User: The target is a bacterial DUF4911 domain-containing protein: MFYNEYAMIIYVKLKDPSNTVYFQSIIGTYSHLAWTRTEDAKEGLIKIISTNERVDEVKELLRNLKDEIEFEEVKI

The starting binder is an antibody Fv: VH: EVKLQESGPSLVKPSQTLSLTCSVTGDSSRRYGISWIRQFPGNRLEYMGFVLYGGLTNYNPSLKSRISITRDTSKNQYYLDLNSVTTEDTAVYYCANFPMFYWGQGTTVTVSS VL: DIELTQSPATLSVTPGNSVSISCRASQSINQGNDIDLLFWYQQKSHESPRLLIKYATTLQSGIPSRFSGSGSGTDFTLSINSVETEDLAVYFCQQIYNGPFTFGGGTKLEIK

Computed backbone of the complex, before any changes:
């Protein structure tokens, strides 16, 4: 059985936009799982790009980050 | 103003565990994590890993089987354990906040028989 | 891993002259919105690194304005205008875009 990799996108909105670089630097240490792009710095909107194979690990990482940074997953 | 200070033994024998403490004082109310960085003879810097305020850790893959970074937030202390050291682990060890805006003064560790 | 290549390895300069130090990343370290995740540090003998420049171009509080950073993407420059004798140090770049957070090999600034 073969499985094709494809991109999976998660959007998060930080409650305090000043935490944008801090949030992205943490995700950057997990570069094998995902990378990030700031979509709207004033609103603290960050795009997280992963793959179908890694997205569950990214969601677990995000769950653990709730203790560090206030944010919510949002739909665009 | 946050102040960071490394402490621990200056000499460790090969195959033993290197254990260091980072003590954080001053304006430490910020919720950022603590990083460990080392500097080898010849000035090369290597990022070792971090522990966040909530306890989440991440380690440099080159060290992941040997490294443990922990904390005791009630004492404002953060700990580095590096197992199974060799002479190649001889370095100056720094702690810093994350991102690395403020660094401790460093502590020199020599691994020698 | 993202490699950072600094050049030159050593610079000698007469006080009052200006210098530039290059840091090249093996891949882009721009996270979007023109934010480049590159830091510059100064390390004097027997001291820990001191942050000079954050995000490629932003001067850290308390750092003299003769220091500046420029560049984007993969090519970055630290500039010291009118070098002073106290600027004798080794200078490092660091990326915080992807783990592990790598450092450049350093540039030693000598004062003549």
């Amino acid at each position: 059985m073969f499985y094709n990799e494809y991109a999976m996108i998660i959007y998060v909105k930080l409650k305090d936009p000043s935490n944008t670089v801090y949030f992205q630097s943490i995700i950057g240490t997990y570069s094998h799982l995902a990378w990030t792009r700031t979509e709207d710095a004033k609103e603290g909107l960050i795009k997280i790009i992963s793959t179908n194979e890694r997205v569950d690990e990214v969601k677990e990482l995000l769950r653990n980050l709730k203790d560090e940074i206030e944010f919510e997953e949002v739909k665009i | 103003e946050v102040k960071l200070q490394e402490s621990g033994p200056s000499l460790v024998k090969p195959s033993q565990t290197l254990s260091l403490t980072c003590s954080v004082t001053g304006d430490s109310s910020r919720r950022y994590g603590i990083s460990w960085i080392r500097q080898f003879p010849g000035n090369r810097l290597e990022y070792m890993g971090f522990v966040l305020y909530g306890g989440l850790t991440n380690y440099n893959p080159s060290l992941k089987s040997r490294i443990s970074i922990t904390r005791d937030t009630s004492k404002n202390q953060y700990y580095l354990d590096l197992n199974s050291v060799t002479t190649e682990d001889t370095a100056v060890y720094y702690c810093a906040n994350f991102p690395m805006f403020y660094w401790g003064q460093g502590t020199t560790v020599t691994v020698s028989s | 891993d993202i490699e950072l290549t600094q050049s030159p390895a050593t610079l000698s300069v007469t006080p009052g002259n200006s210098v530039s130090i290059s840091c090249r990343a093996s891949q882009s370290i721009n996270q979007g919105n023109d934010i480049d995740l590159l830091f510059w540090y100064q390390q004097k003998s027997h001291e820990s690194p001191r942050l000079l420049i954050k995000y490629a171009t932003t001067l850290q509080s308390g750092i003299p304005s003769r220091f500046s950073g420029s560049g984007s993407g993969t090519d970055f420059t630290l500039s010291i205008n009118s070098v002073e004798t106290e600027d004798l140090a080794v200078y490092f770049c660091q990326q915080i875009y992807n783990g592990p957070f790598t450092f450049g090999g350093g540039t030693k600034l000598e004062i003549k």

Where do they meet?

Reply: Mostly along two largely helical stretches of the target. Target V21 to Y30 faces heavy-chain CDR-H2 and CDR-H3 and the light-chain loops, while the acidic target D67 and E68 face CDR-H1 and CDR-H2. Light-chain CDR-L1 also reaches target T38, on a strand. Numbering is sequential along each chain. Every binding outcome here comes from a prediction, and the structures too are computed rather than measured.

User: What happens with heavy-chain F to G at position 50, heavy-chain F to I at position 98 and light-chain I to Y at position 96?

Reply: This trial scores below the start, which remains the working design. Originally, heavy-chain F50 rests against target T29, heavy-chain F98 covers target Y22, S25 and I26, and light-chain I96 grazes target V21 and S25. The variant cannot be placed reliably. Lost aromatic packing is a plausible cause, but no substitution is isolated.

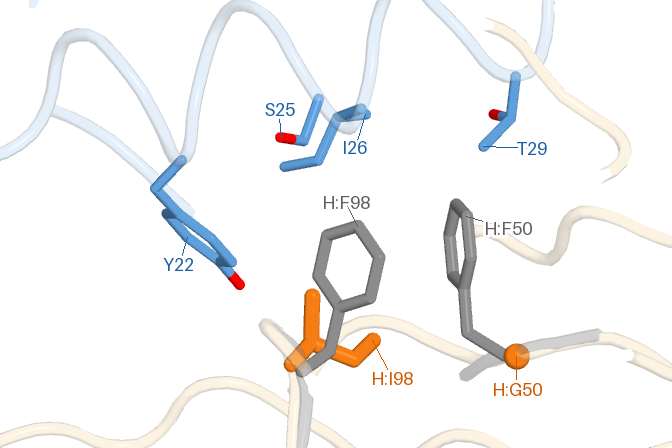
Heavy-chain F to I at position 98 and F to G at position 50, overlaid on the earlier pose near target Y22, S25, I26 and T29, with old side chains gray, new ones orange and target residues blue. These views use one predicted model apiece and draw its polar contacts as dashes; the text goes by what most predictions agree on, which may be fewer bonds.

User: And light-chain G to A at position 99?

Reply: Predicted affinity decreases. The CDR-L3 glycine shares a backbone hydrogen bond with target G28, whereas alanine yields no dependable pose. Such a close approach may leave little room for a methyl group.

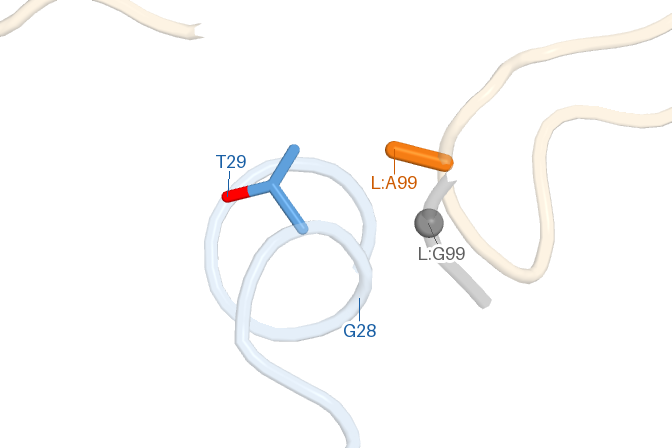
Light-chain G to A at position 99, near target G28 and T29.

User: What about heavy-chain L to A at position 52, with light-chain I to L at position 96 and N to S at position 98?

Reply: The score is about level, so none is kept. Heavy-chain A52 retains contact with target E68 but loses target I26. Light-chain L96 bonds through its backbone to target S25, and light-chain S98 hydrogen-bonds to target S31, where both predecessors made only faint contact. Gains and losses may cancel.

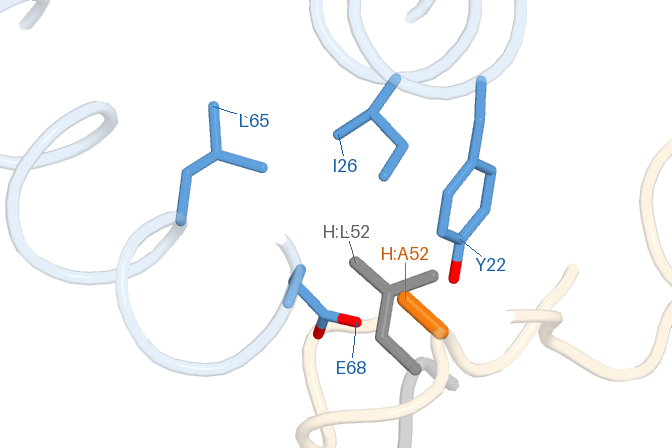
Heavy-chain L to A at position 52, near target Y22, I26, L65 and E68.

User: How does light-chain G to N at position 32 fare?

Reply: It is predicted to bind better and becomes the working design. Glycine has no persistent contact here in CDR-L1, while asparagine hydrogen-bonds to target T38, and neighbouring light-chain N33 lets go of that residue. An amide at position 32 may be better placed for this polar strand, although heavy-chain contacts shift too.

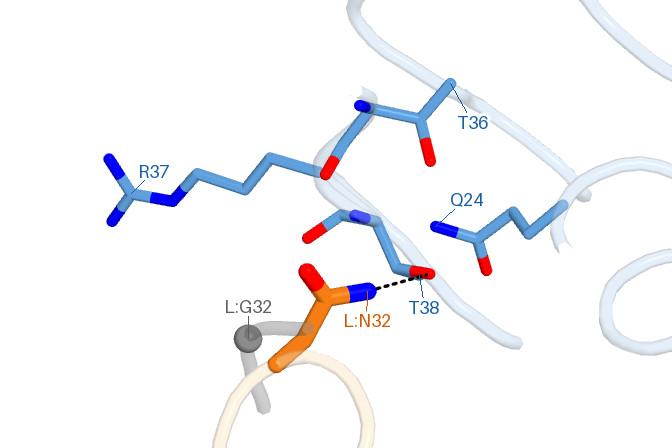
Light-chain G to N at position 32, near target Q24, R37 and T38.

User: What of heavy-chain G to A at position 33 and P to L at position 99, plus light-chain Q to L at position 31?

Reply: Together they are predicted to stabilize the complex, and all are carried forward. Their partners stay the same: heavy-chain 33 skims target Y22 and E68, heavy-chain 99 lies against target Y22, and light-chain 31 against target Q24. Elsewhere, heavy-chain R31 and N58 gain hydrogen bonds to target D67 and T29, respectively. The leucines may bury more nonpolar surface, but the credit cannot be divided.

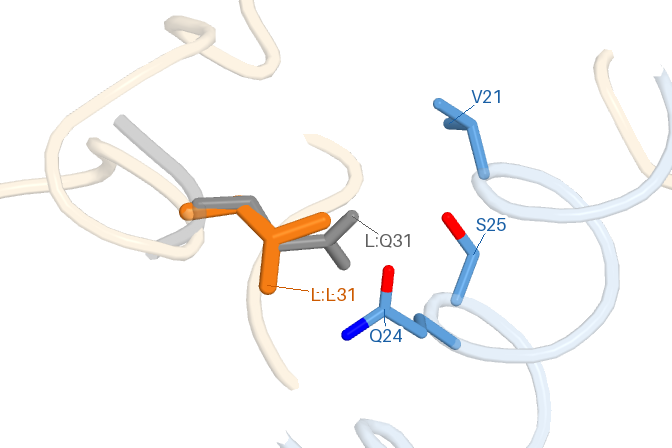
Light-chain Q to L at position 31, near target V21, Q24 and S25.

User: And heavy-chain R to I at position 30 with T to Q at position 57?

Reply: The pair is inferior by the score and is dropped. Heavy-chain 30 has no lasting contact either way, and heavy-chain 57 keeps its backbone bond to target Y30, so local contacts do not explain it. Heavy-chain L52 and G55 both lose hold of target N64, which may matter.

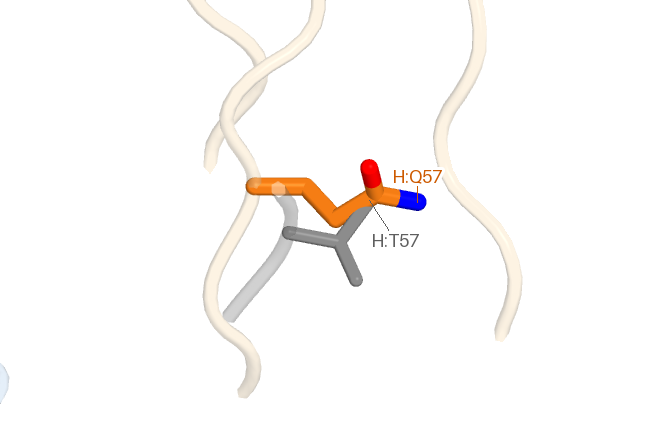
Heavy-chain T to Q at position 57, with no target residue close enough to draw.

User: What follows from light-chain N to G at position 98 and F to L at position 101?

Reply: Predicted affinity increases, making this the working design. Light-chain 98 stays marginal to the interface, and light-chain L101 only brushes target T29, where phenylalanine sat firmly. However, heavy-chain F98 now reaches target T29, heavy-chain F50 reaches target I26, and light-chain G99 recovers its backbone bond to target G28. A less bulky CDR-L3 may let its neighbours settle closer.

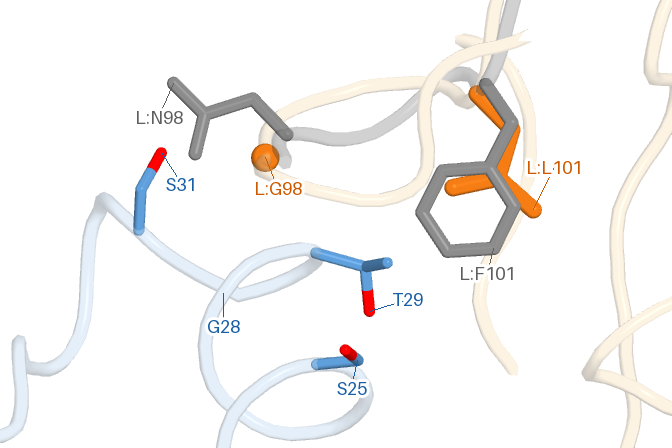
Light-chain F to L at position 101 and N to G at position 98, near target S25, G28, T29 and S31.

User: Does light-chain I to V at position 35 matter?

Reply: Predicted binding is essentially unchanged, and isoleucine stays. The shorter valine loosens contact with target V21, suggesting that this CDR-L1 position tolerates a small trim.

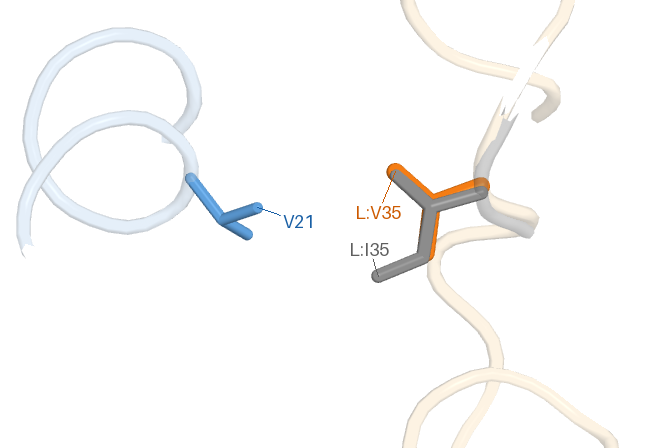
Light-chain I to V at position 35, beside target V21.

User: How about heavy-chain Y to R at position 32 and G to A at position 54?

Reply: They score about the same as the working design and are not adopted. Both positions previously made only glancing contact. Arginine now lies against target Y22 and hydrogen-bonds to target N19 and the E68 backbone, while alanine meets target N64 and D67. Hydrogen bonds lost from heavy-chain R31 and G55 may offset these additions.

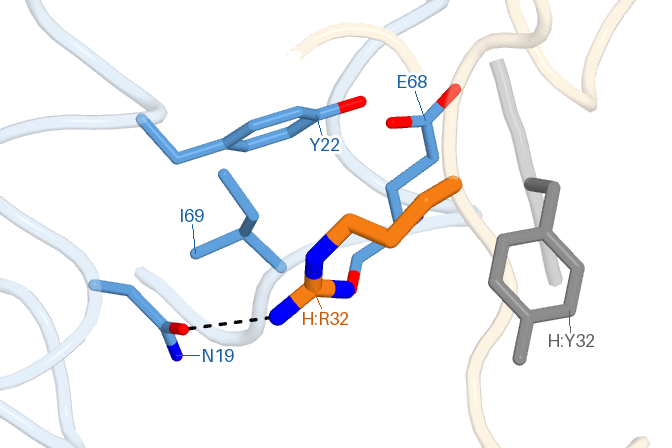
Heavy-chain Y to R at position 32, near target N19, Y22 and E68.

User: And heavy-chain A to D at position 33?

Reply: It is predicted to bind far worse. Alanine sits lightly beside target Y22 and E68. Aspartate hydrogen-bonds to that tyrosine but brings a negative charge close to the glutamate. Repulsion probably outweighs the new bond, and heavy-chain F50 also loses its packing against target I26 and Y30.

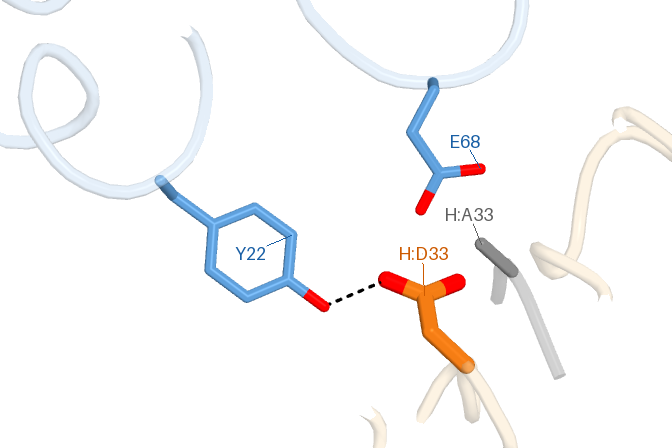
Heavy-chain A to D at position 33, near target Y22 and E68.

User: What about heavy-chain F to Y at position 98 with light-chain I to H at position 96?

Reply: Predicted affinity holds steady, so the working design stands. Tyrosine preserves the ring's contacts with target Y22, S25, I26 and T29 and adds hydrogen bonds to S25. Light-chain 96 goes from grazing that serine to bonding with it through the backbone. The new bonds may only repay the cost of removing water from polar groups.

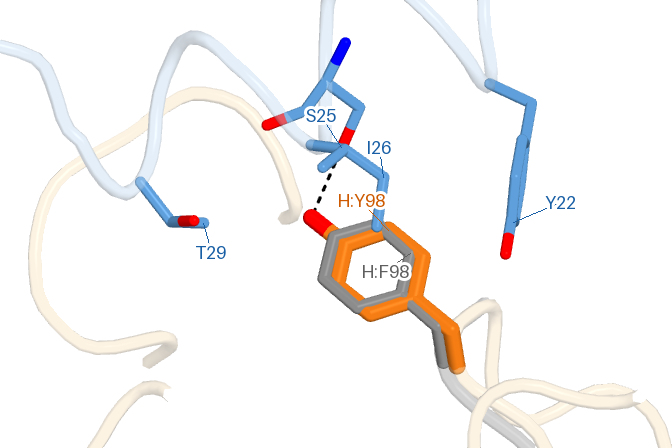
Heavy-chain F to Y at position 98, near target Y22, S25, I26 and T29.

User: And heavy-chain Y to F at position 32 with G to Y at position 54?

Reply: This trial scores far below the working design. Beforehand, heavy-chain Y32 just reaches target E68, and heavy-chain G54 skims target N64 and D67. No trustworthy pose emerges afterward. A large ring replacing glycine could crowd the helix or distort CDR-H2, but neither substitution is tested alone.

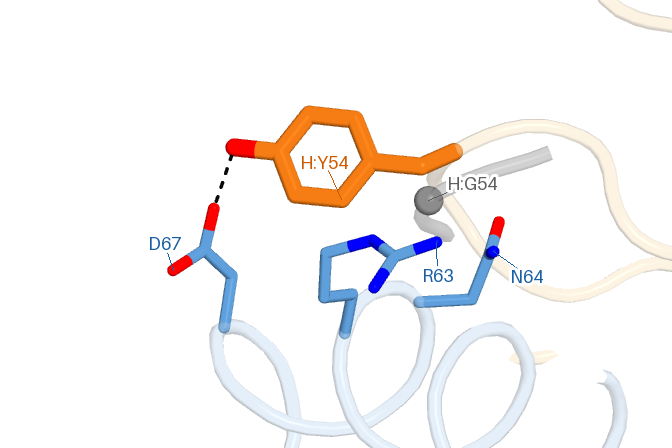
Heavy-chain G to Y at position 54, near target R63, N64 and D67.

User: What does heavy-chain L to Y at position 56 do?

Reply: It makes no clear difference to the score, and leucine is retained. Both side chains nestle against target Y30, L61 and N64, with a backbone bond to N64. Tyrosine also reaches target E60, so there seems to be room for a ring but little reward.

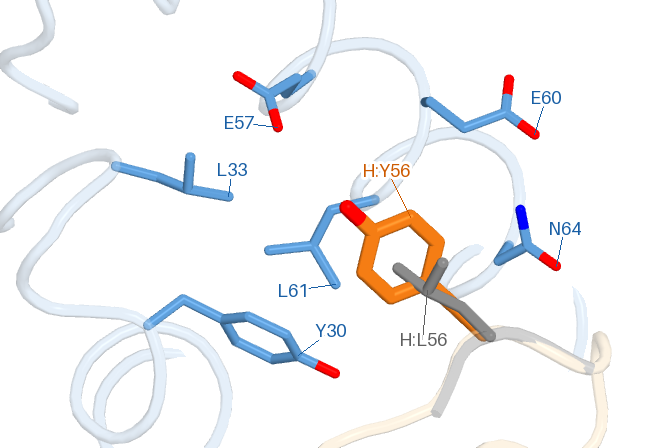
Heavy-chain L to Y at position 56, near target Y30, E60, L61 and N64.

User: And heavy-chain Y to L at position 53?

Reply: This is predicted to destabilize the complex. Leucine keeps tyrosine's contacts with target D67 and E68, including the backbone bond to E68. Yet heavy-chain R31 loses its bond to target D67, and heavy-chain L52 leaves target N64. The ring may help support the surrounding loops.

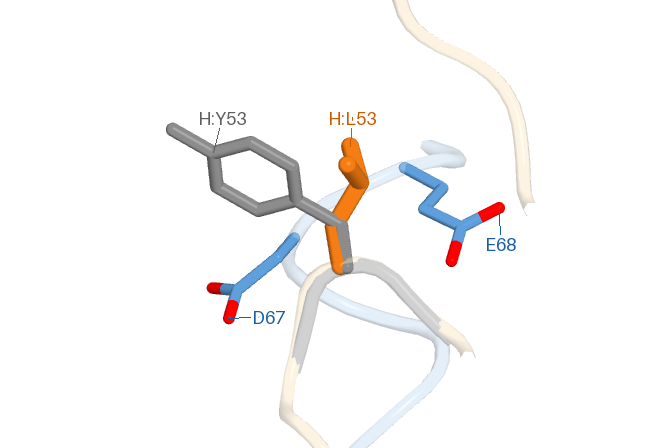
Heavy-chain Y to L at position 53, near target D67 and E68.

User: What about heavy-chain Y to R at position 53?

Reply: Arginine is also predicted to bind worse, despite the acidic neighbours. It keeps the contacts with target E68 but no longer lies against target D67. Taken with the leucine result, this suggests that tyrosine's broad, flat shape matters more than positive charge or hydrophobicity alone.

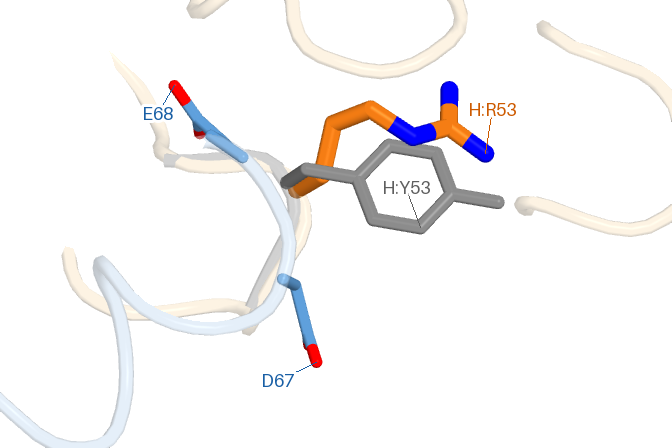
Heavy-chain Y to R at position 53, near target D67 and E68.

User: How do heavy-chain F to Y at position 50 and N to I at position 58 fare?

Reply: They score below the working design. Tyrosine maintains packing with target I26, T29 and Y30 and adds a hydrogen bond to T29. Isoleucine touches target T29 and Y30 but cannot reproduce asparagine's bond to the T29 backbone. Either that loss or burial of the new hydroxyl could be responsible.

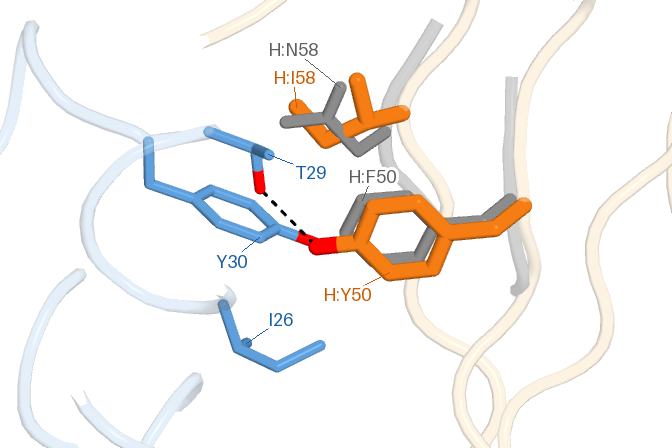
Heavy-chain F to Y at position 50 and N to I at position 58, near target I26, T29 and Y30.

User: And heavy-chain A to G at position 33 and L to F at position 99, with light-chain I to T at position 96?

Reply: Predicted affinity decreases sharply. Glycine gains a backbone bond to target E68, phenylalanine extends beyond target Y22 to V21 and S25, and threonine, like isoleucine, hardly meets target S25. Meanwhile heavy-chain F50, Y53 and G55 lose contacts. The larger ring might displace CDR-H2, though the causes cannot be separated.

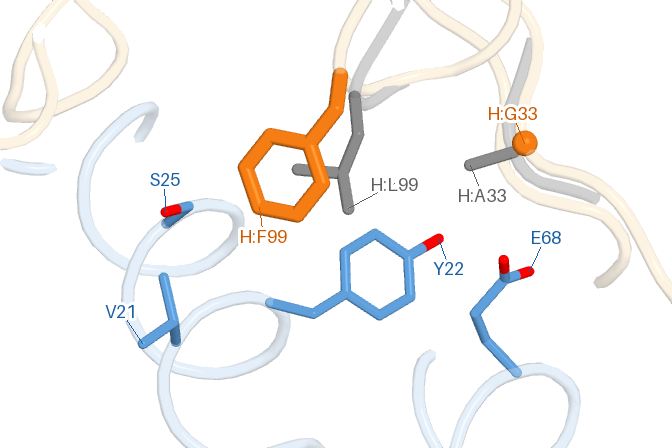
Heavy-chain L to F at position 99 and A to G at position 33, near target V21, Y22, S25 and E68.

User: What about heavy-chain A to G at position 33 and Y to L at position 53, with light-chain G to A at position 99?

Reply: The combination is far inferior by the score. Heavy-chain G33 gains backbone bonds to target Y22 and E68, but heavy-chain L53 loses target D67, and light-chain A99 trades the bond with target G28 for contact with T29. The latter two substitutions each score worse alone in earlier trials, so their costs may accumulate.

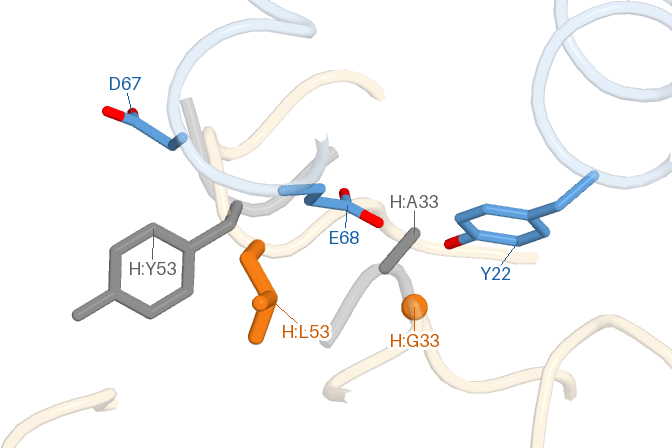
Heavy-chain Y to L at position 53 and A to G at position 33, near target Y22, D67 and E68.

User: Which design is best overall?

Reply: The working design carrying heavy-chain A33 and L99 with light-chain L31, N32, G98 and L101. It has a confidently modelled interface and is predicted to bind far better than the start: VH: EVKLQESGPSLVKPSQTLSLTCSVTGDSSRRYAISWIRQFPGNRLEYMGFVLYGGLTNYNPSLKSRISITRDTSKNQYYLDLNSVTTEDTAVYYCANFLMFYWGQGTTVTVSS VL: DIELTQSPATLSVTPGNSVSISCRASQSINLNNDIDLLFWYQQKSHESPRLLIKYATTLQSGIPSRFSGSGSGTDFTLSINSVETEDLAVYFCQQIYGGPLTFGGGTKLEIK

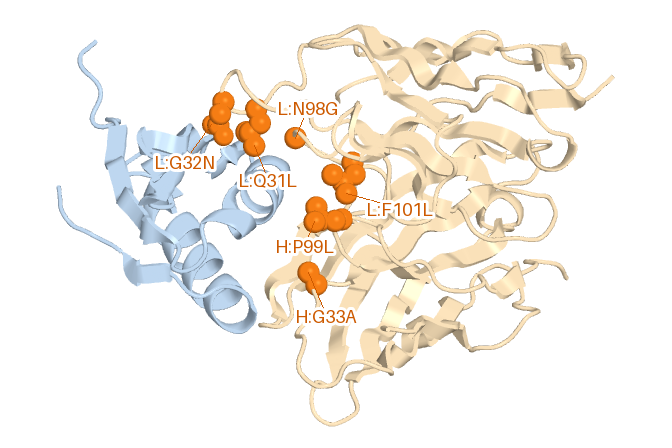
The whole final complex, with the target pale blue, the binder pale orange and side chains that differ from the start as orange spheres.

User: What does this target want from a binder?

Reply: The predictions favor aromatic rings at heavy-chain 50 and 98 against the target's Y22 to Y30 stretch, and tyrosine at heavy-chain 53 over target D67 and E68. Heavy-chain 56 takes leucine or tyrosine, while an amide at light-chain 32 suits target T38. On evidence from grouped substitutions, they also favor asparagine at heavy-chain 58, leucines at heavy-chain 99 and light-chain 31, and a compact CDR-L3.

They argue against negative charge at heavy-chain 33, enlarging light-chain G99 and, less certainly, large rings at heavy-chain 54 or 99. Extra hydrogen bonds bring little predicted benefit when the surrounding packing is lost.